# Reading a nanobody interface, one swap at a time

Our target is a bacterial protein annotated as containing the C-terminal domain of an AMP-binding enzyme. The site we are looking at combines helices, strands and loops, with hydrophobic and charged side chains close together.

Here is the target sequence: MTGDLGCLGDDGRLRFRGRLKEMIKTGGINVAPLEVEGVLLTHSAVKQAYVVGVPDRDKGELVVAAIELREGASATAEALAAFCRERLASYKVPTRLVFRKADEFPRTPTGKVQKPQLREELARLVSSDARR

And here is the starting binder, a nanobody of 123 residues: QVQLQESGGGLVQAGGSLRLSCAASGQTSGIIIMGWFRQAPGKEREFVALIIVGGGRTYYADSVQGRFTISRDNAETTVYLQMNSLKPEDTAVYYCAAIAPSLDGTELEFNYWGQGTQVTVSS

Modelled complex:
């Protein structure tokens, strides 16, 4: 597997699969993080969006987004979720949206966001909230 | 509806460069991803590169990483593929494609395609 992001299906249609390591399975259904990120990135307040699957006892994984807002912009998690709900099937809508400044993302020395570490950080946050 | 039109294909010697363009027109506001695929004779269509419309993040097939660059002109919804250090195995019809997601929960797919532009790399 060389990181290809498209695949020809048996019906001759070319489907977007995303990277296998990043695919989220929630309630038994596959969600491509890039689809959700792409929708979020069309919102005028959103500068960057990273979407990961976070372990969940009931669903296997929850769809969770980390959002960097544009300077001077504001948006609530509820507004961004509603924005996604208008543009995505319901199971793809993030169940949690967490706001981060640019320097709060885990990055390589070259500046690339480290999704595995981000997933661990968000998993701890979601697990902490669930203890209530 | 979205229409995609490729241009910039042609014949080039190995080691050379070409720049492909893809202009999107119509109802483009729903597009979240644009990209390039290619198909050589007798082979399946394969992914080359994509760009996420917002934020500008890019992804490449391993076979073109470091040689090809995808970019976008926000003002015109035009996507480019700069192809450097071309090899005979890059010979193919190159297709522009786009994703606009739907509410019906179907699997994500590139649902808009251009007609293709031929790139031929001679040895």
């Amino acid at each position: 597997m060389t990181g290809d992001l498209g695949c020809l299906g048996d019906d001759g249609r070319l489907r977007f699969r995303g990277r296998l390591k990043e695919m989220i399975k929630t309630g038994g259904i596959n969600v491509a993080p890039l689809e959700v990120e792409g929708v979020l990135l069309t919102h005028s307040a959103v500068k960057q969006a990273y979407v990961v699957g976070v372990p969940d006892r009931d669903k296997g994984e929850l769809v969770v987004a980390a959002i960097e807002l544009r300077e001077g912009a504001s948006a609530t998690a509820e507004a961004l979720a509603a924005f996604c709900r208008e543009r995505l099937a319901s199971y793809k809508v993030p169940t949690r949206l967490v706001f981060r400044k640019a320097d709060e993302f885990p990055r390589t020395p070259t500046g690339k966001v480290q999704k595995p570490q981000l997933r661990e950080e968000l998993a701890r946050l979601v697990s902490s909230d669930a203890r209530r | 509806q979205v229409q995609l039109q490729e241009s910039g294909g042609g014949l080039v010697q190995a080691g050379g460069s070409l720049r492909l363009s893809c202009a999107a027109s119509g109802q483009t506001s729903g597009i979240i991803i644009m990209g390039w695929f290619r198909q050589a004779p007798g082979k399946e269509r394969e992914f080359v590169a994509l760009i996420i419309v917002g934020g500008g993040r890019t992804y490449y097939a391993d076979s073109v990483q470091g040689r090809f660059t995808i970019s976008r002109d926000n003002a015109e919804t035009t996507v480019y593929l700069q192809m450097n250090s071309l090899k005979p195995e890059d010979t193919a019809v190159y297709y522009c494609a786009a994703i606009a997601p739907s509410l019906d929960g179907t699997e994500l797919e590139f649902n808009y395609w251009g007609q293709g532009t031929q790139v031929t790399v001679s040895s």

Numbering runs sequentially along each chain, with no antibody scheme. Every structure and binding effect here, however plausible, is computed rather than measured.

At the start, the binder's CDR1 and CDR2 loops meet the target helix that includes Leu34 and Glu35. CDR3 reaches both the target strand carrying Phe16 and the stretch from Arg87 to Lys92. A script chooses the swaps, and we compare each variant with the best design so far, the incumbent.

## Isoleucine in place of Gly54, methionine in place of Arg57

Applied to this binder, these two CDR2 swaps are predicted to be highly detrimental to binding. Gly54 only grazes the target's Leu41, while Arg57 forms a salt bridge with the target's Glu37, hydrogen-bonds to the Ala49 backbone and rests against Tyr50. Methionine cannot supply that polar chemistry, and isoleucine adds bulk. The variant has no reliable pose, and we cannot divide the blame.

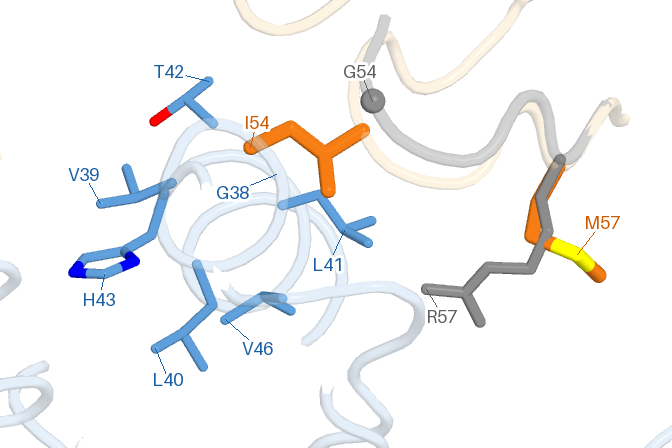
Met57 and Ile54 laid onto the earlier pose near the target's Gly38, Leu41 and Thr42, with old side chains gray, new ones orange and target residues blue. Throughout, dashed lines are the polar contacts of just the one model drawn; the description keeps to bonds found in a majority of the models.

## Glutamate in place of Thr106

Glutamate at this CDR3 position likely makes a far poorer binder than the incumbent. Thr106 hydrogen-bonds through its backbone to the target's Lys92. Glutamate has the same backbone, so its length or charge may be the trouble, but no dependable pose emerges to tell us.

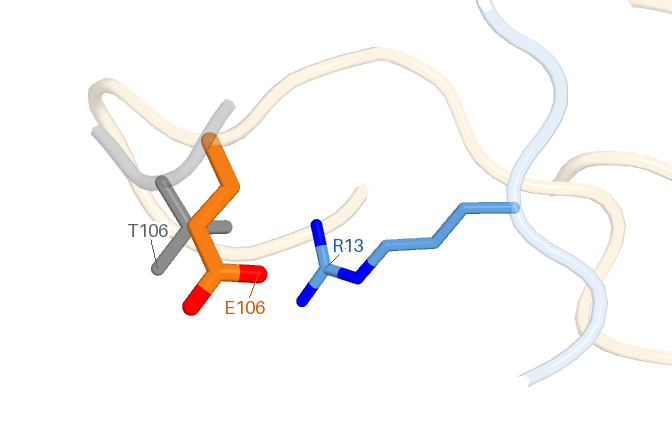
Glutamate in place of Thr106, with the target's Arg13.

## Tyrosine in place of Ile33

Predicted binding strength for this CDR1 variant is far lower than for the incumbent. Ile33 just brushes the target's Phe16 and Leu34. We get no trustworthy placement with tyrosine; perhaps light contact does not mean room for a ring.

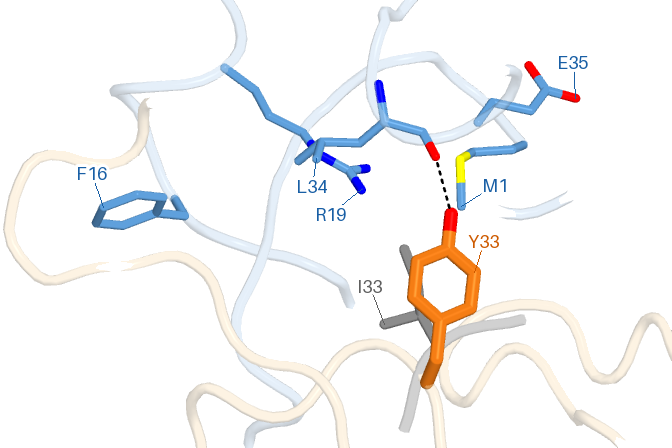
Tyrosine in place of Ile33, near the target's Phe16, Leu34 and Glu35.

## Tyrosine in place of Leu103

Judged against the incumbent, this CDR3 swap is expected to diminish binding. Leu103 lies against the target's Arg87 and Leu88. A rigid ring may fit that surface less well than a flexible chain, though the variant's pose is too uncertain to check.

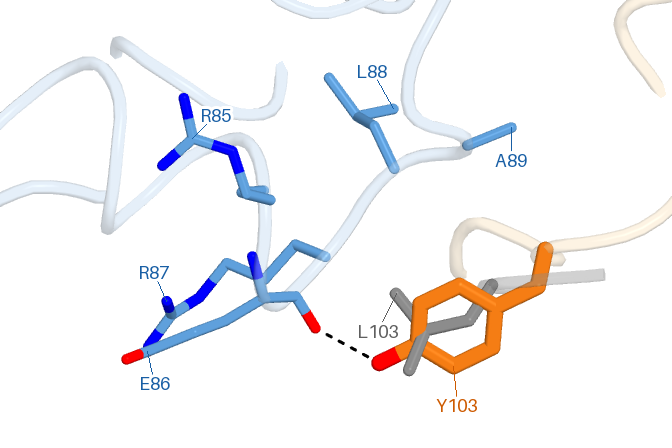
Tyrosine in place of Leu103, beside the target's Arg85 through Ala89.

## Threonine in place of Ile52, tyrosine in place of Leu108

Together, these swaps are predicted to harm binding severely. In CDR2, Ile52 skims the target's Leu34, Gly38 and Leu41. In CDR3, Leu108 nestles against the target's Phe16 and Glu35 and shares a backbone hydrogen bond with Phe16. Both positions become more polar, and one grows larger. With no credible pose, either could be responsible.

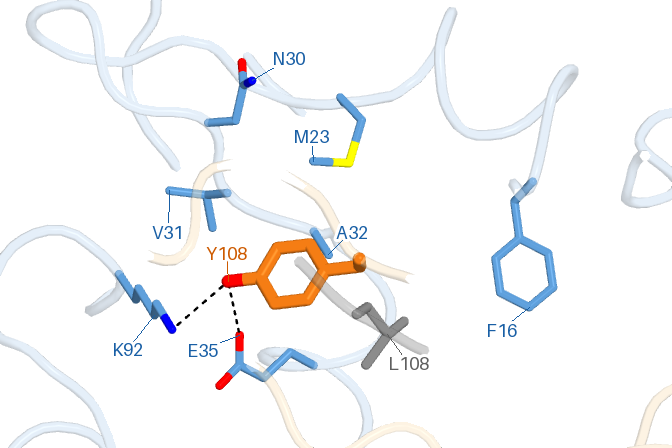
Tyrosine in place of Leu108, near the target's Phe16, Ala32, Glu35 and Lys92.

## Valine in place of Gly54

Valine here likely gives a much poorer binder than the incumbent, again without a reliable pose. This time the binder keeps Arg57, so changing the glycine is enough by itself. There may be no space beside the target's Leu41, or the loop may need a backbone shape that glycine adopts easily.

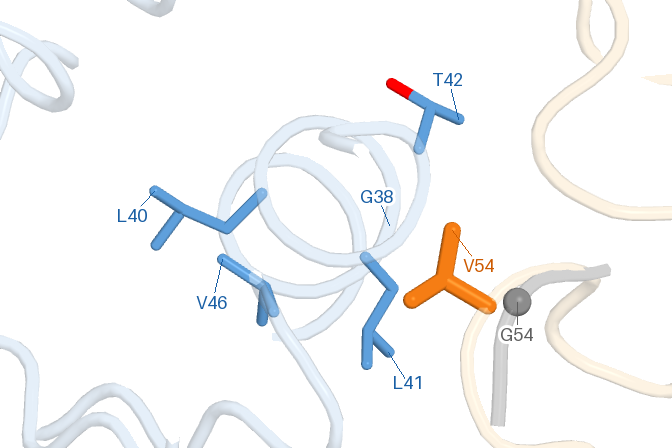
Valine in place of Gly54, laid onto the earlier pose near the target's Gly38, Leu41 and Thr42.

## Leucine in place of Ile52

Modelled binding strength for this variant is higher than for the incumbent. Where isoleucine only skims the helix, leucine settles against the target's Leu34. The atoms are the same, but the branch sits one carbon farther out, which plausibly improves the fit. The gain comes even though the binder's Tyr59 loses the target's Leu5, and its Glu109 loses a salt bridge to the target's Arg13. We carry Leu52 forward in a new incumbent.

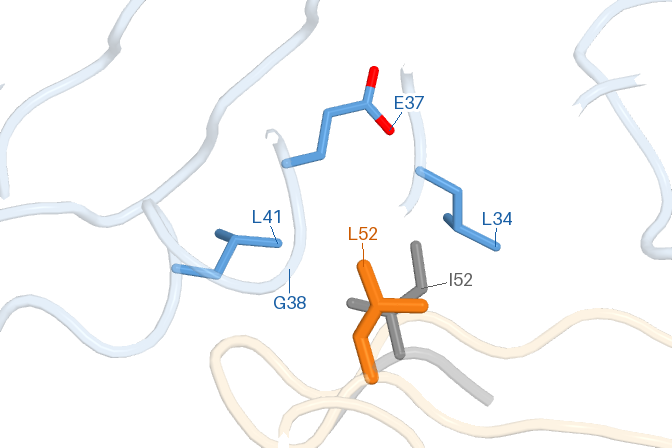
Leucine in place of Ile52, facing the target's Leu34, Glu37, Gly38 and Leu41.

## Isoleucine in place of Gly105, serine in place of Thr106

Against that incumbent, this CDR3 pair is computed to weaken binding. The backbone hydrogen bond from binder position 105 moves from the target's Tyr91 to Lys92, which Ser106 also holds. The pose shifts: the binder's Glu109 regains the target's Arg13, but its Pro101 leaves the target's Glu35. Bulk replacing glycine is a reasonable suspect, though this variant does not isolate it.

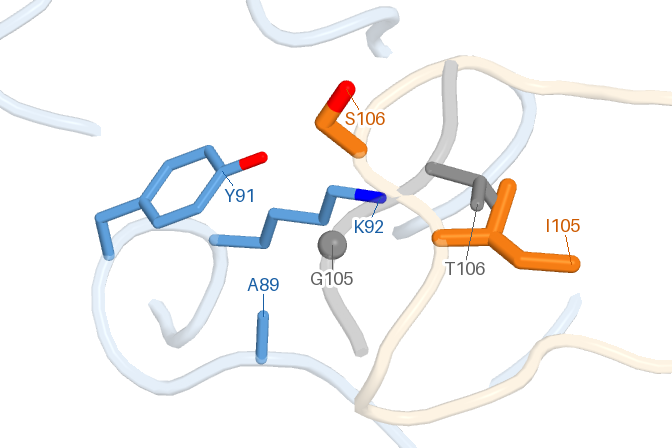
Ile105 and Ser106, with the target's Ala89, Tyr91 and Lys92.

## Aspartate in place of Gly54

In this binder, aspartate is predicted to be very damaging to binding. Glycine's faint contact with the target's Leu41 gives way to no convincing pose at all. A charged side chain fares as badly as a hydrophobic one, suggesting a limit set by space or backbone shape.

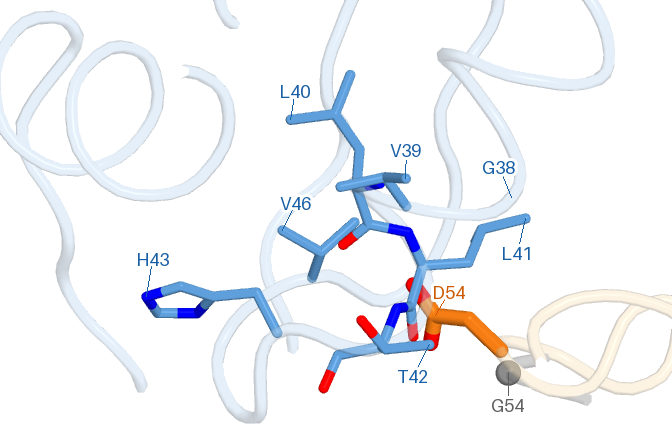
Aspartate in place of Gly54, laid onto the earlier pose near the target's Gly38 through His43.

## Histidine in place of Arg57

Histidine here likely makes a far weaker binder than the incumbent, and it cannot be placed with confidence. It is shorter than arginine and mostly uncharged, so it probably cannot reproduce the links to the target's Glu37 and Ala49 backbone. Now we see that losing Arg57 is costly even with Gly54 intact.

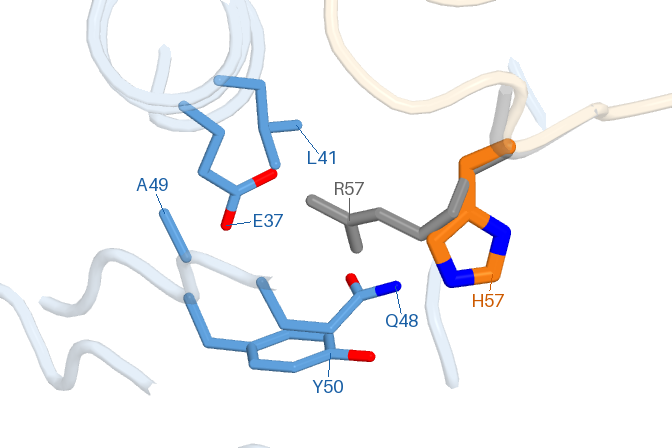
Histidine in place of Arg57, laid onto the earlier pose near the target's Glu37, Ala49 and Tyr50.

## Alanine in place of Pro101, arginine in place of Leu103

Binding strength for this CDR3 variant is predicted to exceed the incumbent's. Arg103 keeps leucine's contacts with the target's Arg87 and Leu88, adds Glu86, and hydrogen-bonds to the Arg85 backbone. That seems a natural job for a long chain with a donor at its tip.

Ala101 gives up proline's contact with the target's Glu35 and only grazes Val39 and Arg87. Elsewhere, the binder's Leu52 gains the target's Gly38, and its Tyr59 recovers the target's Leu5. Arginine has the more visible role, but removing proline could help the loop adjust, so the credit stays with the pair. Both swaps join the incumbent.

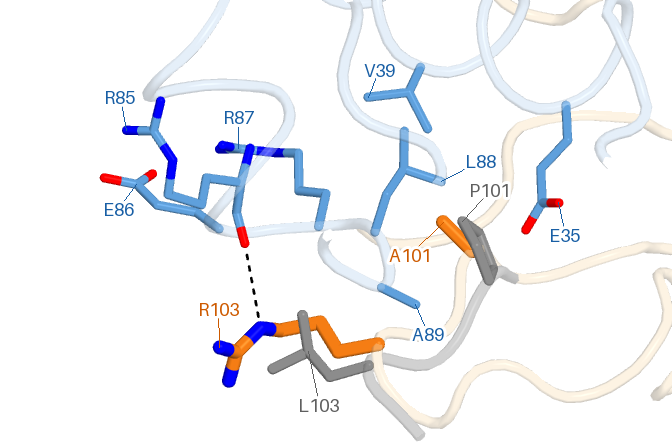
Arg103 and Ala101, with the target's Glu35, Val39 and Arg85 through Ala89.

## Serine in place of Thr106

Compared with the incumbent, serine confers essentially no change in predicted binding. The backbone hydrogen bond to the target's Lys92 survives, so threonine's methyl group appears dispensable. This also points toward Ile105 in the earlier pair, although the background differs. We keep threonine.

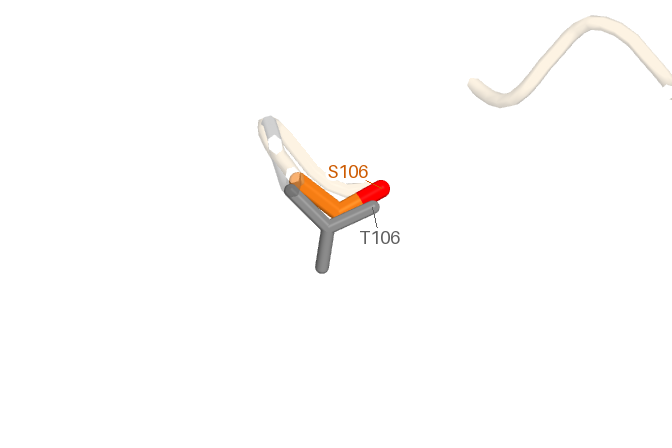
Serine in place of Thr106, with no target residue near enough to draw.

## Phenylalanine in place of Leu52

This swap is predicted to be detrimental to binding. In the incumbent, Leu52 now lies against the target's Leu34, Gly38 and Leu41. Phenylalanine keeps those and adds Glu37, but the binder's Leu50 loses the target's Leu34. The ring may be crowding out its neighbor, so touching more of the target need not help.

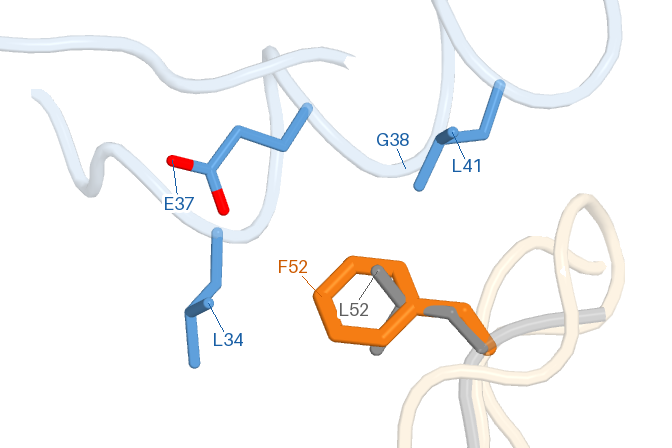
Phenylalanine in place of Leu52, against the target's Leu34, Glu37, Gly38 and Leu41.

## Phenylalanine in place of Ser29, serine in place of Thr106

This pair gives a binder likely on par with the incumbent. Position 29, in CDR1, makes no lasting target contact with either side chain, and Ser106 keeps the backbone bond to the target's Lys92. The binder's Leu50 and Leu52 lose the target's Leu34 and Gly38, respectively, at no evident cost, which cautions us against resting too much on one contact. Neither swap is kept.

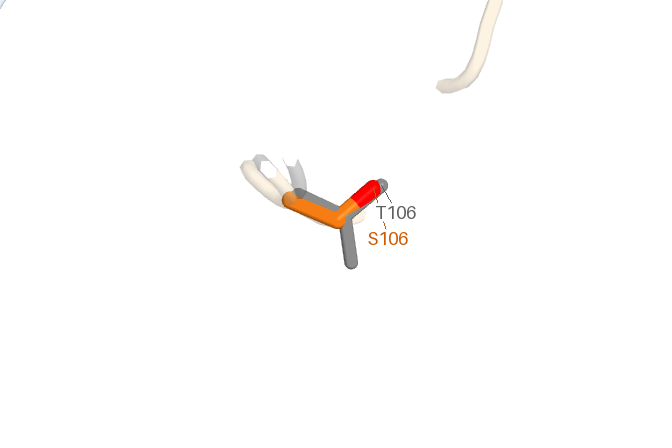
Serine in place of Thr106, with no target residue within drawing range.

## Methionine in place of Arg103, phenylalanine in place of Gly105

Computed binding strength for this variant falls far below the incumbent's. Met103 retains the target's Arg87 and Leu88 but loses Glu86 and the bond to Arg85. The Phe105 backbone bonds to the target's Lys92 instead of Tyr91. Meanwhile, the binder's Thr106 and Leu108 lose their backbone bonds to the target's Lys92 and Phe16.

New hydrogen bonds, from the binder's Arg57 to the target's Gln48 and from its Ser102 backbone to the target's Glu35 and Lys92, apparently do not compensate. CDR3 seems to be reseated, and either swap could contribute.

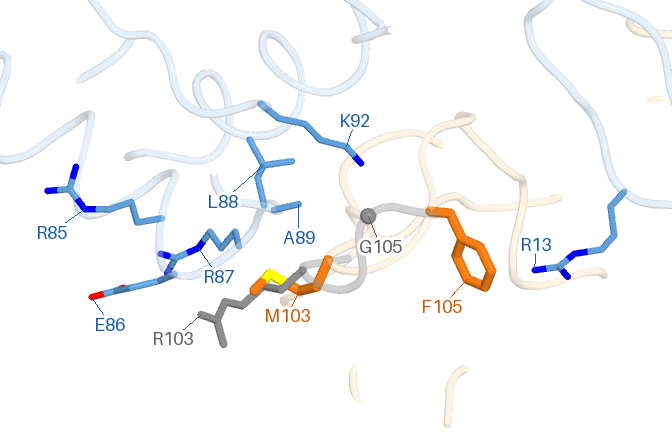
Met103 and Phe105, with the target's Arg13, Arg85 through Ala89, and Lys92.

## Isoleucine in place of Leu108

Set against the incumbent, this swap is expected to reduce binding. Isoleucine still touches the target's Phe16 and Glu35, but the backbone bond to Phe16 disappears. The binder's Phe37 and Tyr59 also lose the target's Leu14 and Leu5, respectively. Branching next to the backbone may disturb the pairing with the strand.

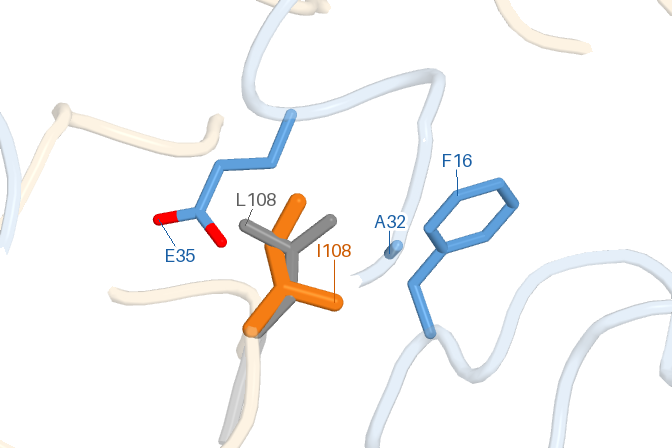
Isoleucine in place of Leu108, with the target's Phe16, Ala32 and Glu35.

## Tyrosine in place of Ile32, methionine in place of Leu50

These swaps, in CDR1 and CDR2, are predicted to impair binding greatly. Tyr32 keeps isoleucine's contacts with the target's Glu35, Gly38 and Val39, and adds a hydrogen bond to Glu35. Met50 trades the target's Leu34 for Leu5 and Leu14. The binder's Leu52 loses the target's Gly38 and Leu41, and the bond to the target's Lys92 passes from the binder's Thr106 to Gly105. The fit along the helix seems to suffer, though we cannot say which swap is responsible.

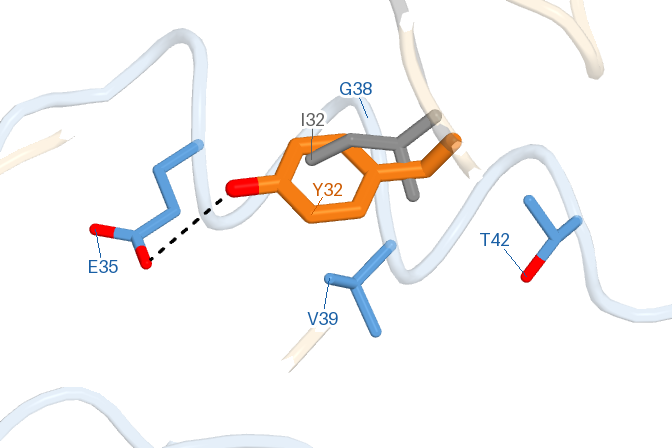
Tyrosine in place of Ile32, with the target's Glu35, Gly38, Val39 and Thr42.

## The design we end with

The best design overall has leucine in place of Ile52, alanine in place of Pro101 and arginine in place of Leu103. It is predicted to bind far better than the start, with moderate confidence in the modelled interface.

Here is its sequence: QVQLQESGGGLVQAGGSLRLSCAASGQTSGIIIMGWFRQAPGKEREFVALILVGGGRTYYADSVQGRFTISRDNAETTVYLQMNSLKPEDTAVYYCAAIAASRDGTELEFNYWGQGTQVTVSS

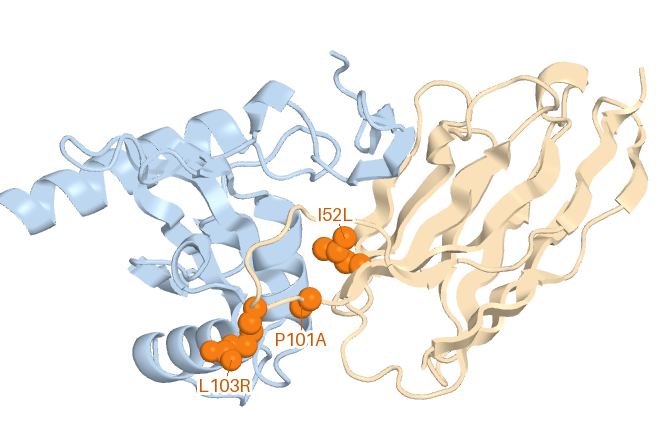
The final complex, with the target pale blue, the binder pale orange and the changed side chains as orange spheres.

## What this target wants

Along the target helix from Leu34 to Leu41, the predictions favor medium-sized aliphatic side chains: the binder's Ile32, Ile33, Leu50 and especially Leu52. They favor glycine at binder position 54 and a long cation, Arg57, reaching the target's Glu37 and Ala49 backbone.

In CDR3, they favor Arg103, together with Ala101, against the target's Arg85 to Leu88. Glycine at 105 and threonine or serine at 106 preserve backbone bonds to the target's Tyr91 and Lys92, while Leu108 pairs with the target's Phe16.

Around this core, the binder's Glu107 and Glu109 form salt bridges with the target's Arg15. Its Phe37, Phe47, Tyr59 and Trp113 cover the target's Leu5 and Leu14, and its Asp62 sits near a like charge, the target's Asp4. None of those binder positions is tested here.

The predictions argue against a side chain at binder position 54, giving up Arg57, glutamate at 106, isoleucine at 108, and aromatic rings at 33, 52 or 103. Above all, they disfavor gaining a local contact at the expense of the helix packing or the CDR3 backbone bonds.